User: The target is a helix-turn-helix domain-containing protein from Actinomycetes: MSEAADRNPRVRLTSSSETGRAALATTDAAYYIGLAPATLKKWRVTGDGPPYVKIGTRIVYLVEDLHAWLLAHRIK
The starting antibody Fv, numbered sequentially along each chain, is: VH: QVQLQHSGGGLEQPGGSLRISCAASGFTVSSSKMSWVRQAPGKGLQWVSTIIVSINMIHYADSVRGRFTVSRDTSKNMVYLQMNSLRVEDTALYYCVKNEFDDSFWGQGTLVTVSS VL: DIQMTQSPATLSVSPGETVTLSCRASQSVDDDVAWYRHKAGQAPMILVSGENTRASGAPARFSGSGYGTEFTLTITSLQSEDFAVYYCLQYDIPQPTFGQGTKVEVK

A model of the two together, with the target as the first chain:
């Protein structure tokens, strides 16, 4: 069985188990939007910054919300 | 249920290359944060790299940046570590790790030996 | 780069004792610290993380504490499986770092 030489077909299969799933802890969320983790932590205190979800003591950011927040802050 | 199966370890010369693999079952790699952690003989644990697969966000330890590359094949539910320009200090047991917020799941590890 | 320094390096104790292991970060990491037990011949096991969130499957005798730069893991009523090496890990930045480990051995 020969393996195809095609090394990089980018196939994204969307399923219900994937939708809304990507939740990031503060450190990963900050890196994802290009900011220091301390900035997100400060913004949670000041009421600024992207939306987040609190599960018990854990704070997570939904990737969809981070992306929407970035788009809302685009400057022309 | 979460299982991480290692393969691809072995012996290499300094300056050589090796790819190690981690096959996941019981969860989907595409929605996961996966890490490589190693332990050199007689030493402690050392983080090597992390990938958040869904957004292809990858980080490397300084000691391996530029030499090691993390990749994945979501159709096979696998994560890989391509190790180039190997050094004797890369000799270690390499663990594949699934990171969750409050938990982690570890494979059994695969031994990589770099010696002349 | 954030250094995590564990103490003591080795602790010799008897089963049933209560022990406290220490970890110090080179800069503030808030409560972004996790603790692992690594028994010889097995993969490491996460025990507690964050404010004091116990991992599923981690025994109730493990508890974590600390904020900023000073962190502790407390093991009450030490069991035979607890004679192992323990690591702290900071995850406050995208490049996590382990401490060098504390070996807990039978007296």
């Amino acid at each position: 069985m020969s393996e195809a030489a095609d090394r990089n077909p980018r196939v994204r299969l969307t399923s219900s188990s994937e939708t809304g799933r990507a939740a990031l802890a503060t450190t990963d969320a900050a890196y994802y939007i290009g900011l220091a983790p301390a900035t997100l932590k400060k913004w949670r205190v000041t009421g600024d910054g992207p939306p987040y979800v609190k599960i018990g003591t854990r704070i997570v950011y939904l990737v969809e919300d981070l992306h929407a927040w970035l788009l809302a802050h685009r400057i022309k | 249920q979460v299982q991480l199966q290692h393969s691809g370890g072995g012996l290499e010369q300094p300056g050589g290359s090796l790819r190690i693999s981690c096959a996941a079952s019981g969860f989907t790699v595409s929605s996961s944060k996966m890490s490589w952690v190693r332990q050199a003989p007689g030493k402690g644990l050392q983080w090597v790299s992390t990938i958040i697969v869904s957004i292809n966000m990858i980080h490397y330890a300084d000691s391996v940046r530029g030499r090691f590359t993390v990749s994945r094949d979501t159709s096979k539910n696998m994560v890989y570590l391509q190790m180039n320009s190997l050094r004797v200090e890369d000799t270690a047991l390499y663990y594949c790790v699934k990171n969750e917020f409050d938990d982690s799941f570890w494979g059994q590890g695969t031994l990589v030996t770099v010696s002349s | 780069d954030i250094q995590m320094t564990q103490s003591p390096a080795t602790l010799s104790v008897s089963p049933g004792e209560t022990v406290t292991l220490s970890c110090r970060a080179s800069q503030s990491v808030d409560d972004d610290v996790a603790w692992y037990r690594h028994k010889a011949g097995q993969a490491p096991m996460i025990l507690v993380s964050g404010e004091n969130t116990r991992a599923s499957g981690a025994p109730a005798r493990f508890s974590g504490s600390g904020y900023g730069t000073e962190f502790t893991l407390t093991i009450t009523s030490l069991q035979s499986e607890d004679f192992a090496v323990y690591y702290c890990l900071q995850y406050d930045i995208p490049q996590p770092t382990f401490g060098q480990g504390t070996k807990v051995e039978v007296k």

Reply: All structures and binding outcomes here come from computation, not measurement.

User: Is the heavy serine 31 to threonine mutant predicted to bind worse than the starting design?

Reply: No, they're comparable. Ser31 rests against target Arg21, while Thr31 only brushes it and nearby residues as the binder shifts. That contact seems to matter little, and the starting design remains the parent.

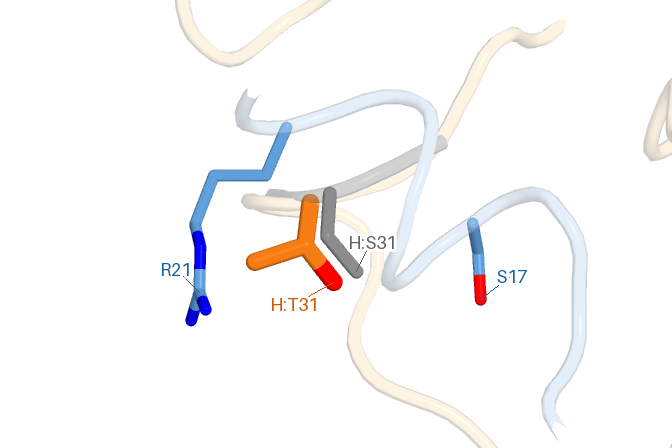
Heavy serine 31 to threonine, overlaid on the new pose, with the old side chain gray, the new orange, and target Ser17 and Arg21 blue. In every panel, a dashed line is a polar contact in that particular model; only those that persist from model to model count as bonds in the text.

User: Good or bad for predicted binding: light tyrosine 91 to lysine?

Reply: Good, and this becomes the parent. The binder repositions, but both residues make a backbone hydrogen bond to target Thr27, so the contacts don't explain the gain.

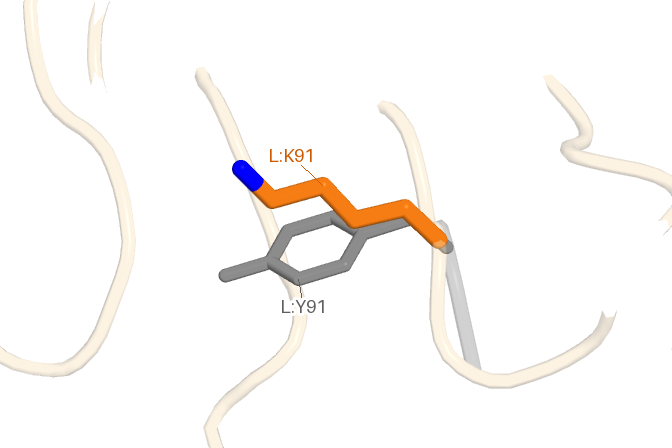
Light tyrosine 91 to lysine, with no target residue close enough to show.

User: Do heavy serine 54 to alanine and isoleucine 55 to valine reduce affinity?

Reply: No, predicted affinity rises, and both are kept. Position 54 gives up target Arg21 and just grazes Ala22. Position 55 keeps target Tyr32 and trades Leu24 for Val63, while heavy Phe101 gains target Val11. Smaller side chains may let this loop settle better, though neither change is tested alone.

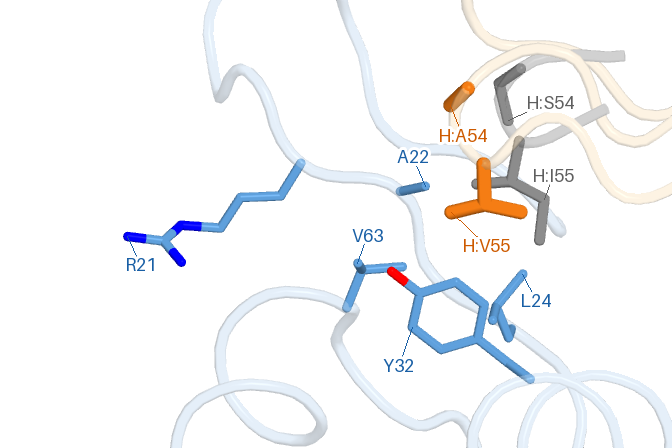
Heavy serine 54 to alanine and isoleucine 55 to valine, near target Arg21, Ala22, Leu24, Tyr32 and Val63.

User: Does the mutant with light aspartate 92 and isoleucine 93 both changed to tyrosine bind worse than the parent?

Reply: No, it's predicted to bind better and becomes the parent. Asp92 has a backbone hydrogen bond to target Thr27 and a salt bridge to Lys41. Tyr92 instead lies against target Pro37, bonds to Ala38's backbone, and bonds through its own backbone to Tyr31. Position 93 stays marginal, brushing target Tyr31 instead of Thr27. Heavy Met57 and His59 lose target Tyr31, and light Pro94 loses Thr27, but the pair's new contacts apparently compensate.

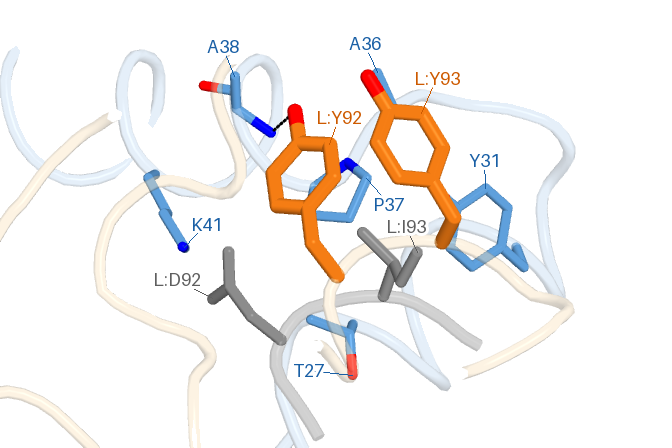
Light aspartate 92 and isoleucine 93 to tyrosine, near target Thr27, Tyr31, Pro37, Ala38 and Lys41.

User: Good or bad for binding: heavy lysine 33 to tyrosine with light lysine 91 to serine?

Reply: Very bad in the prediction, which finds no reliable placement, so both are dropped. Lys33 forms a salt bridge with target Asp28 that tyrosine cannot replace. That is a plausible cause, although Lys91, now only skimming target Thr27, changes too.

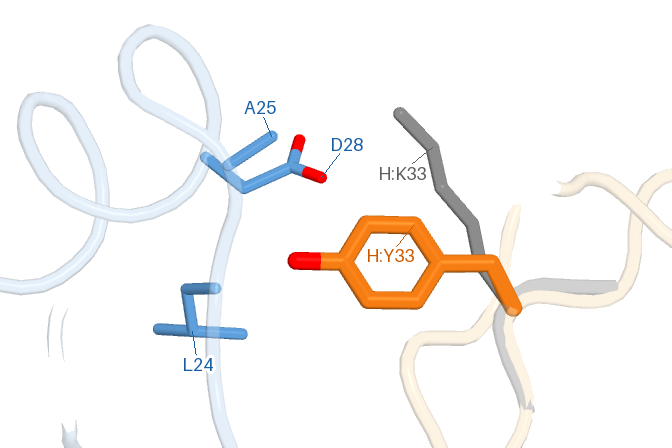
Heavy lysine 33 to tyrosine, overlaid on the parent's pose near target Leu24, Ala25 and Asp28.

User: Do heavy valine 53 to isoleucine and asparagine 56 to aspartate lower affinity?

Reply: No, computed affinity seems steady. Neither position consistently touches the target, before or after, and the parent stays.

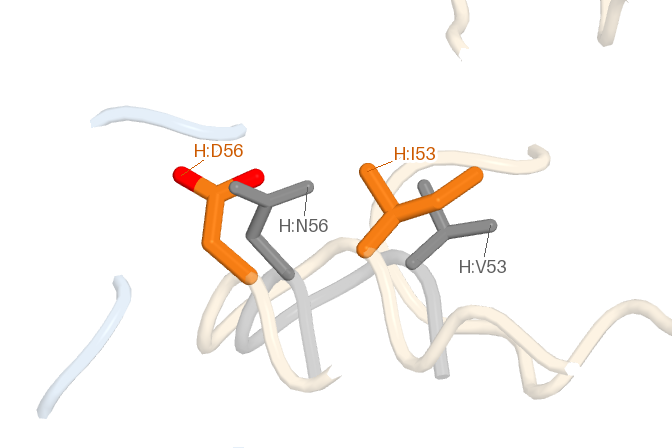
Heavy valine 53 to isoleucine and asparagine 56 to aspartate, with no target residue in range.

User: Is binding worse with heavy isoleucine 52 to leucine and light aspartate 30 to glutamate?

Reply: Yes, it's predicted to be worse, so neither is kept. Leu52 still meets target Leu24 and Asp28, and Glu30 keeps the salt bridge to target Lys41 while adding Ala38. The binder moves, but the contacts reveal no clear cause.

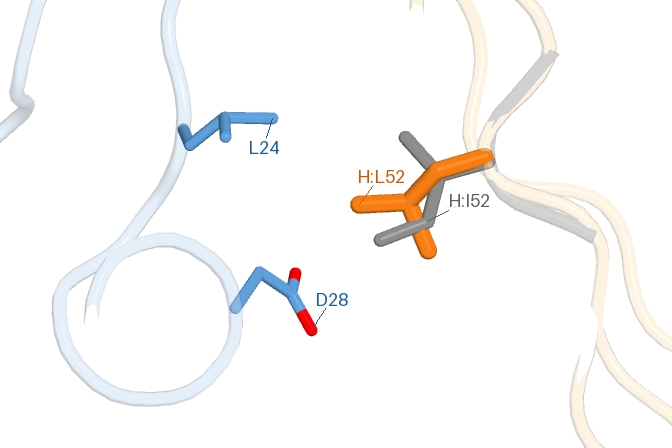
Heavy isoleucine 52 to leucine, beside target Leu24 and Asp28.

User: Good or bad: light aspartate 32 to tryptophan with light tyrosine 92 to lysine?

Reply: Very bad for predicted binding, with no trustworthy pose, and the parent stands. The changes remove Asp32's salt bridge to target Lys41 and Tyr92's ring against target Pro37. Added bulk and positive charge near that lysine could both hurt.

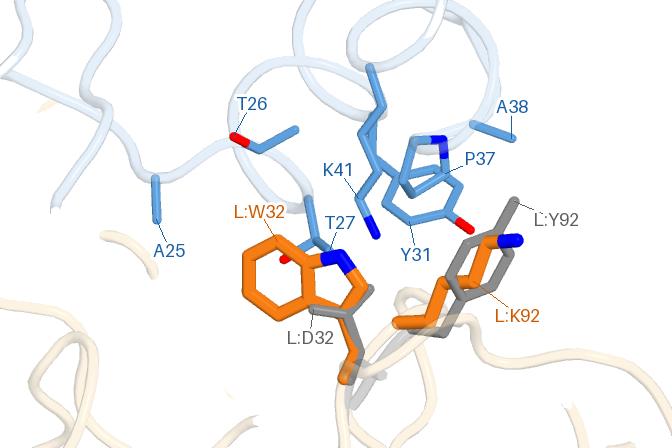
Light aspartate 32 to tryptophan and tyrosine 92 to lysine, overlaid on the parent's pose near target Thr27, Tyr31, Pro37 and Lys41.

User: Do heavy valine 53 to isoleucine and aspartate 102 to glutamate reduce affinity?

Reply: No, modelled affinity holds about level, and the parent is unchanged. Position 53 still has no lasting contact. Glu102 preserves the salt bridge to target Arg58, suggesting that either acid serves there.

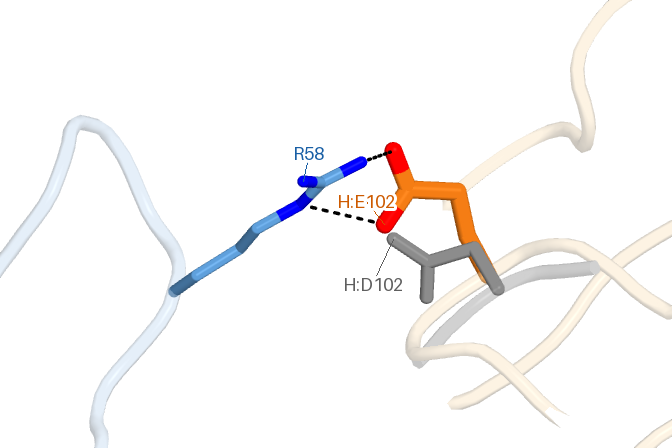
Heavy aspartate 102 to glutamate, beside target Arg58.

User: Is the light aspartate 30 to arginine mutant a weaker binder than the parent?

Reply: Yes, far weaker in the prediction, so it is discarded. The salt bridge to target Lys41 gives way to adjacent positive charges, which probably repel. Heavy Phe101 picks up target Leu13 as the binder moves, without making up the loss.

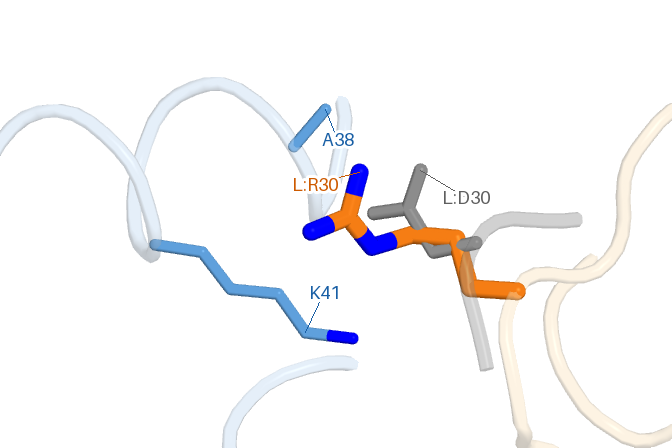
Light aspartate 30 to arginine, near target Ala38 and Lys41.

User: Good or bad for predicted binding: heavy asparagine 56 to aspartate with heavy asparagine 99 to histidine?

Reply: Neither, so the parent stays. The binder sits somewhat differently, but neither position holds a target contact in either version.

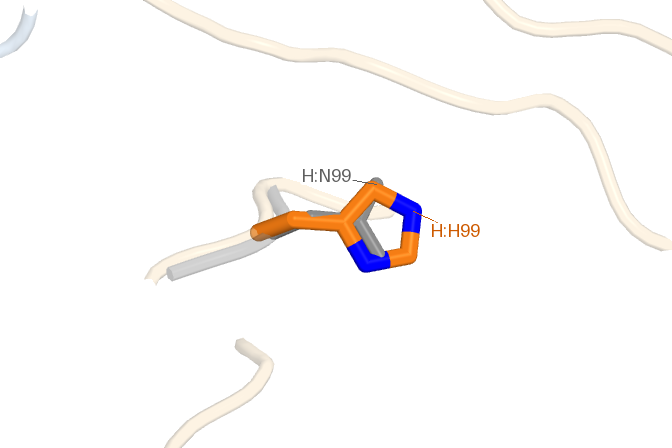
Heavy asparagine 99 to histidine, overlaid on the new pose, with no target residue in range.

User: Does heavy isoleucine 52 to threonine reduce affinity?

Reply: Yes, predicted affinity falls sharply, and isoleucine stays. Ile52 nestles against target Leu24 and Asp28, whereas the smaller, polar threonine scarcely reaches them. This spot appears to need hydrophobic bulk.

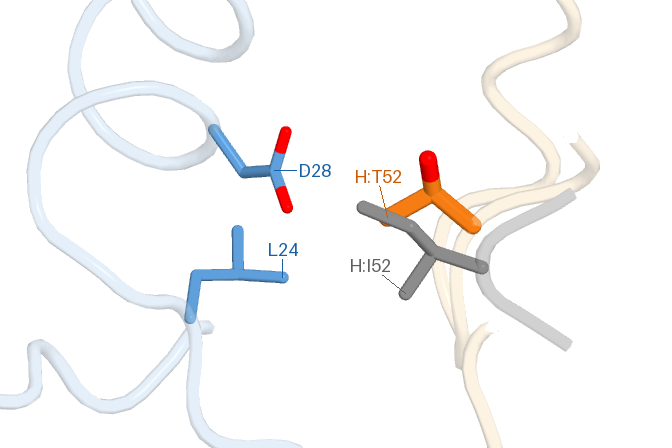
Heavy isoleucine 52 to threonine, beside target Leu24 and Asp28.

User: Is the mutant with heavy valine 55 to isoleucine and light valine 29 to isoleucine worse than the parent?

Reply: Yes, its computed binding is much worse, and both valines stay. Ile55 adds target Leu24 to Tyr32 and Val63, while position 29 remains off the interface. However, light Tyr92 loses target Tyr31, Pro37 and Ala38, and both it and light Pro94 meet Thr27. Either extra methyl group might nudge the binder out of place.

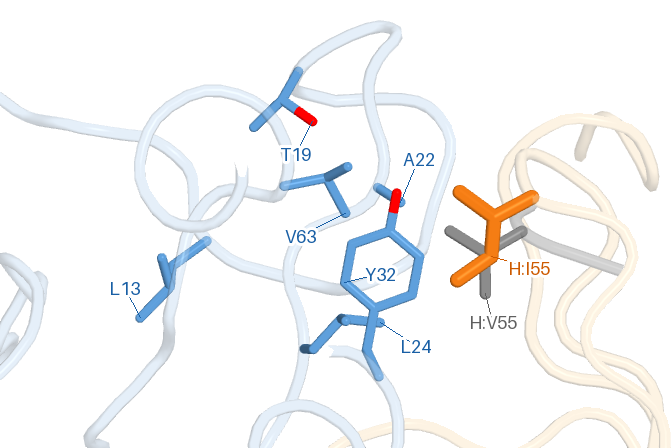
Heavy valine 55 to isoleucine, near target Leu24, Tyr32 and Val63.

User: Good or bad: heavy methionine 57 to lysine with heavy aspartate 102 to glutamine?

Reply: Very bad for predicted binding, with no dependable placement, so neither is kept. Lysine puts a charge where Met57 lies against target Asp28 and Tyr32, and neutral glutamine cannot form the salt bridge to target Arg58. Either could be responsible.

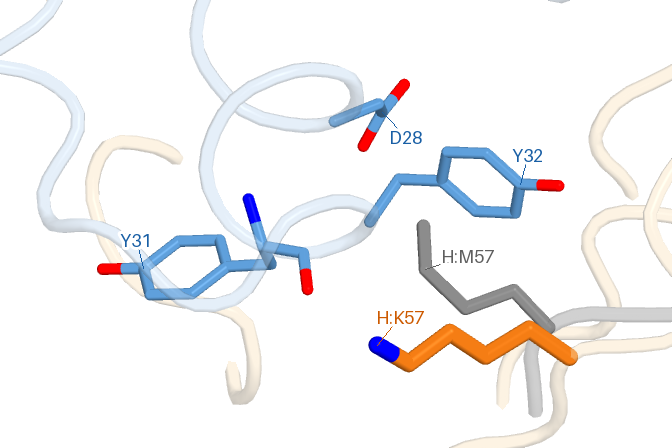
Heavy methionine 57 to lysine, overlaid on the parent's pose near target Asp28, Tyr31 and Tyr32.

User: Do light lysine 91 to leucine and proline 94 to phenylalanine lower affinity?

Reply: Yes, expected affinity drops steeply, and the parent stands. Position 91 still grazes target Thr27, and 94 still meets Tyr31. But light Tyr92 loses both hydrogen bonds and heavy Phe101 leaves target Val60, while heavy Ser31, Ser32 and Ile52 engage target Thr14. Losing proline's rigidity may reshape the loop, though the changes can't be separated.

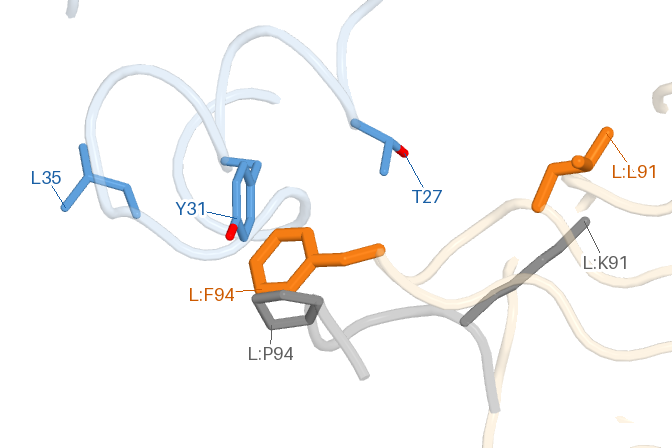
Light lysine 91 to leucine and proline 94 to phenylalanine, near target Thr27, Tyr31 and Leu35.

User: Does the light tyrosine 92 to threonine mutant bind worse than the parent?

Reply: Yes, far worse as modelled, so tyrosine stays. Thr92 exchanges target Tyr31, Pro37 and Ala38 for a backbone bond to Thr27. Heavy Met57 regains target Tyr31, but light Asp32 loses its bridge to Lys41. Tyrosine's long, hydroxyl-tipped ring seems to anchor this side.

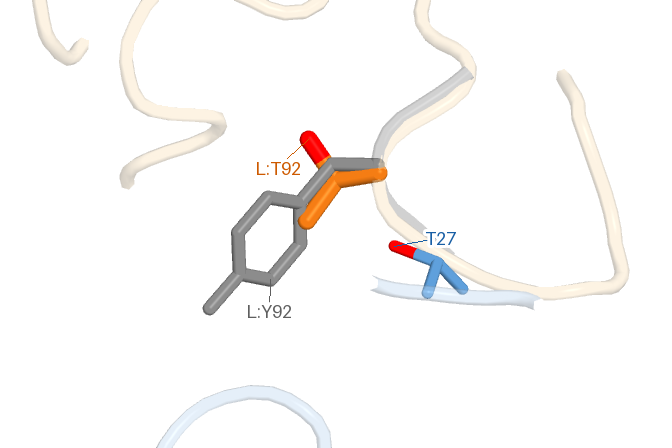
Light tyrosine 92 to threonine, overlaid on the new pose beside target Thr27.

User: Good or bad: heavy alanine 54 to methionine with light aspartate 32 to threonine?

Reply: Bad for predicted binding, and neither is kept. Met54 meets target Ala22 more fully, but Thr32 only brushes target Thr27 and Lys41, forfeiting the salt bridge. Light Tyr92 also loses its bond to target Ala38. These losses probably outweigh the added packing.

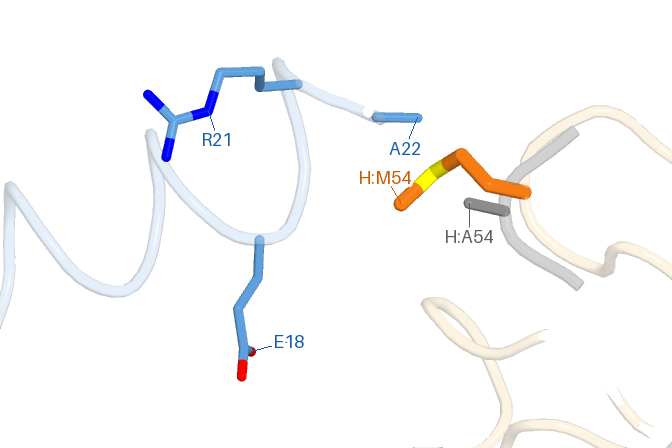
Heavy alanine 54 to methionine, near target Glu18, Arg21 and Ala22.

User: Which design comes out best, and what does this target want?

Reply: The best carries heavy Ala54 and Val55 with light Lys91, Tyr92 and Tyr93. It is predicted to bind far better than the start, with moderate confidence in the interface: VH: QVQLQHSGGGLEQPGGSLRISCAASGFTVSSSKMSWVRQAPGKGLQWVSTIIVAVNMIHYADSVRGRFTVSRDTSKNMVYLQMNSLRVEDTALYYCVKNEFDDSFWGQGTLVTVSS VL: DIQMTQSPATLSVSPGETVTLSCRASQSVDDDVAWYRHKAGQAPMILVSGENTRASGAPARFSGSGYGTEFTLTITSLQSEDFAVYYCLQKYYPQPTFGQGTKVEVK

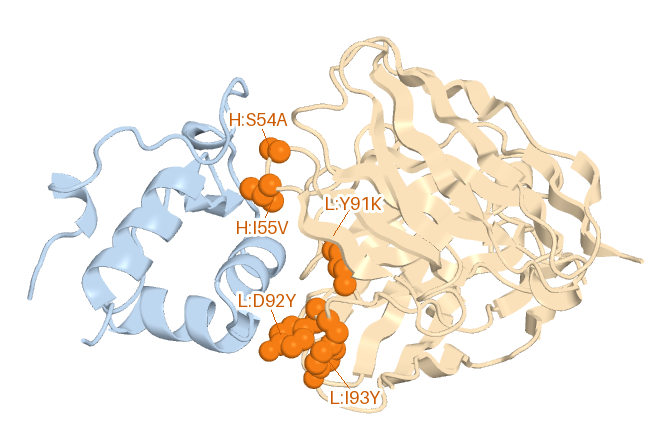
The final complex, with the target pale blue, the binder pale orange and the changed side chains as orange spheres.

The predictions favor complementary charges: heavy Lys33 for target Asp28, either acid at heavy 102 for target Arg58, and light Asp30 and Asp32 for target Lys41. They also favor hydrophobic packing, with heavy Ile52 on target Leu24, heavy Val55 and Met57 around target Tyr32, and heavy Phe101 on target Ala25, Arg58 and Val60. Light Tyr92 and Pro94 cover target Tyr31, with the tyrosine extending to Pro37 and Ala38.

The clearest things to avoid are a positive charge at light 30 and a small polar residue at heavy 52 or light 92. Paired changes also caution against removing the remaining salt bridges or replacing light Lys91, while heavy 31, 53, 56 and 99 appear tolerant of the changes tried.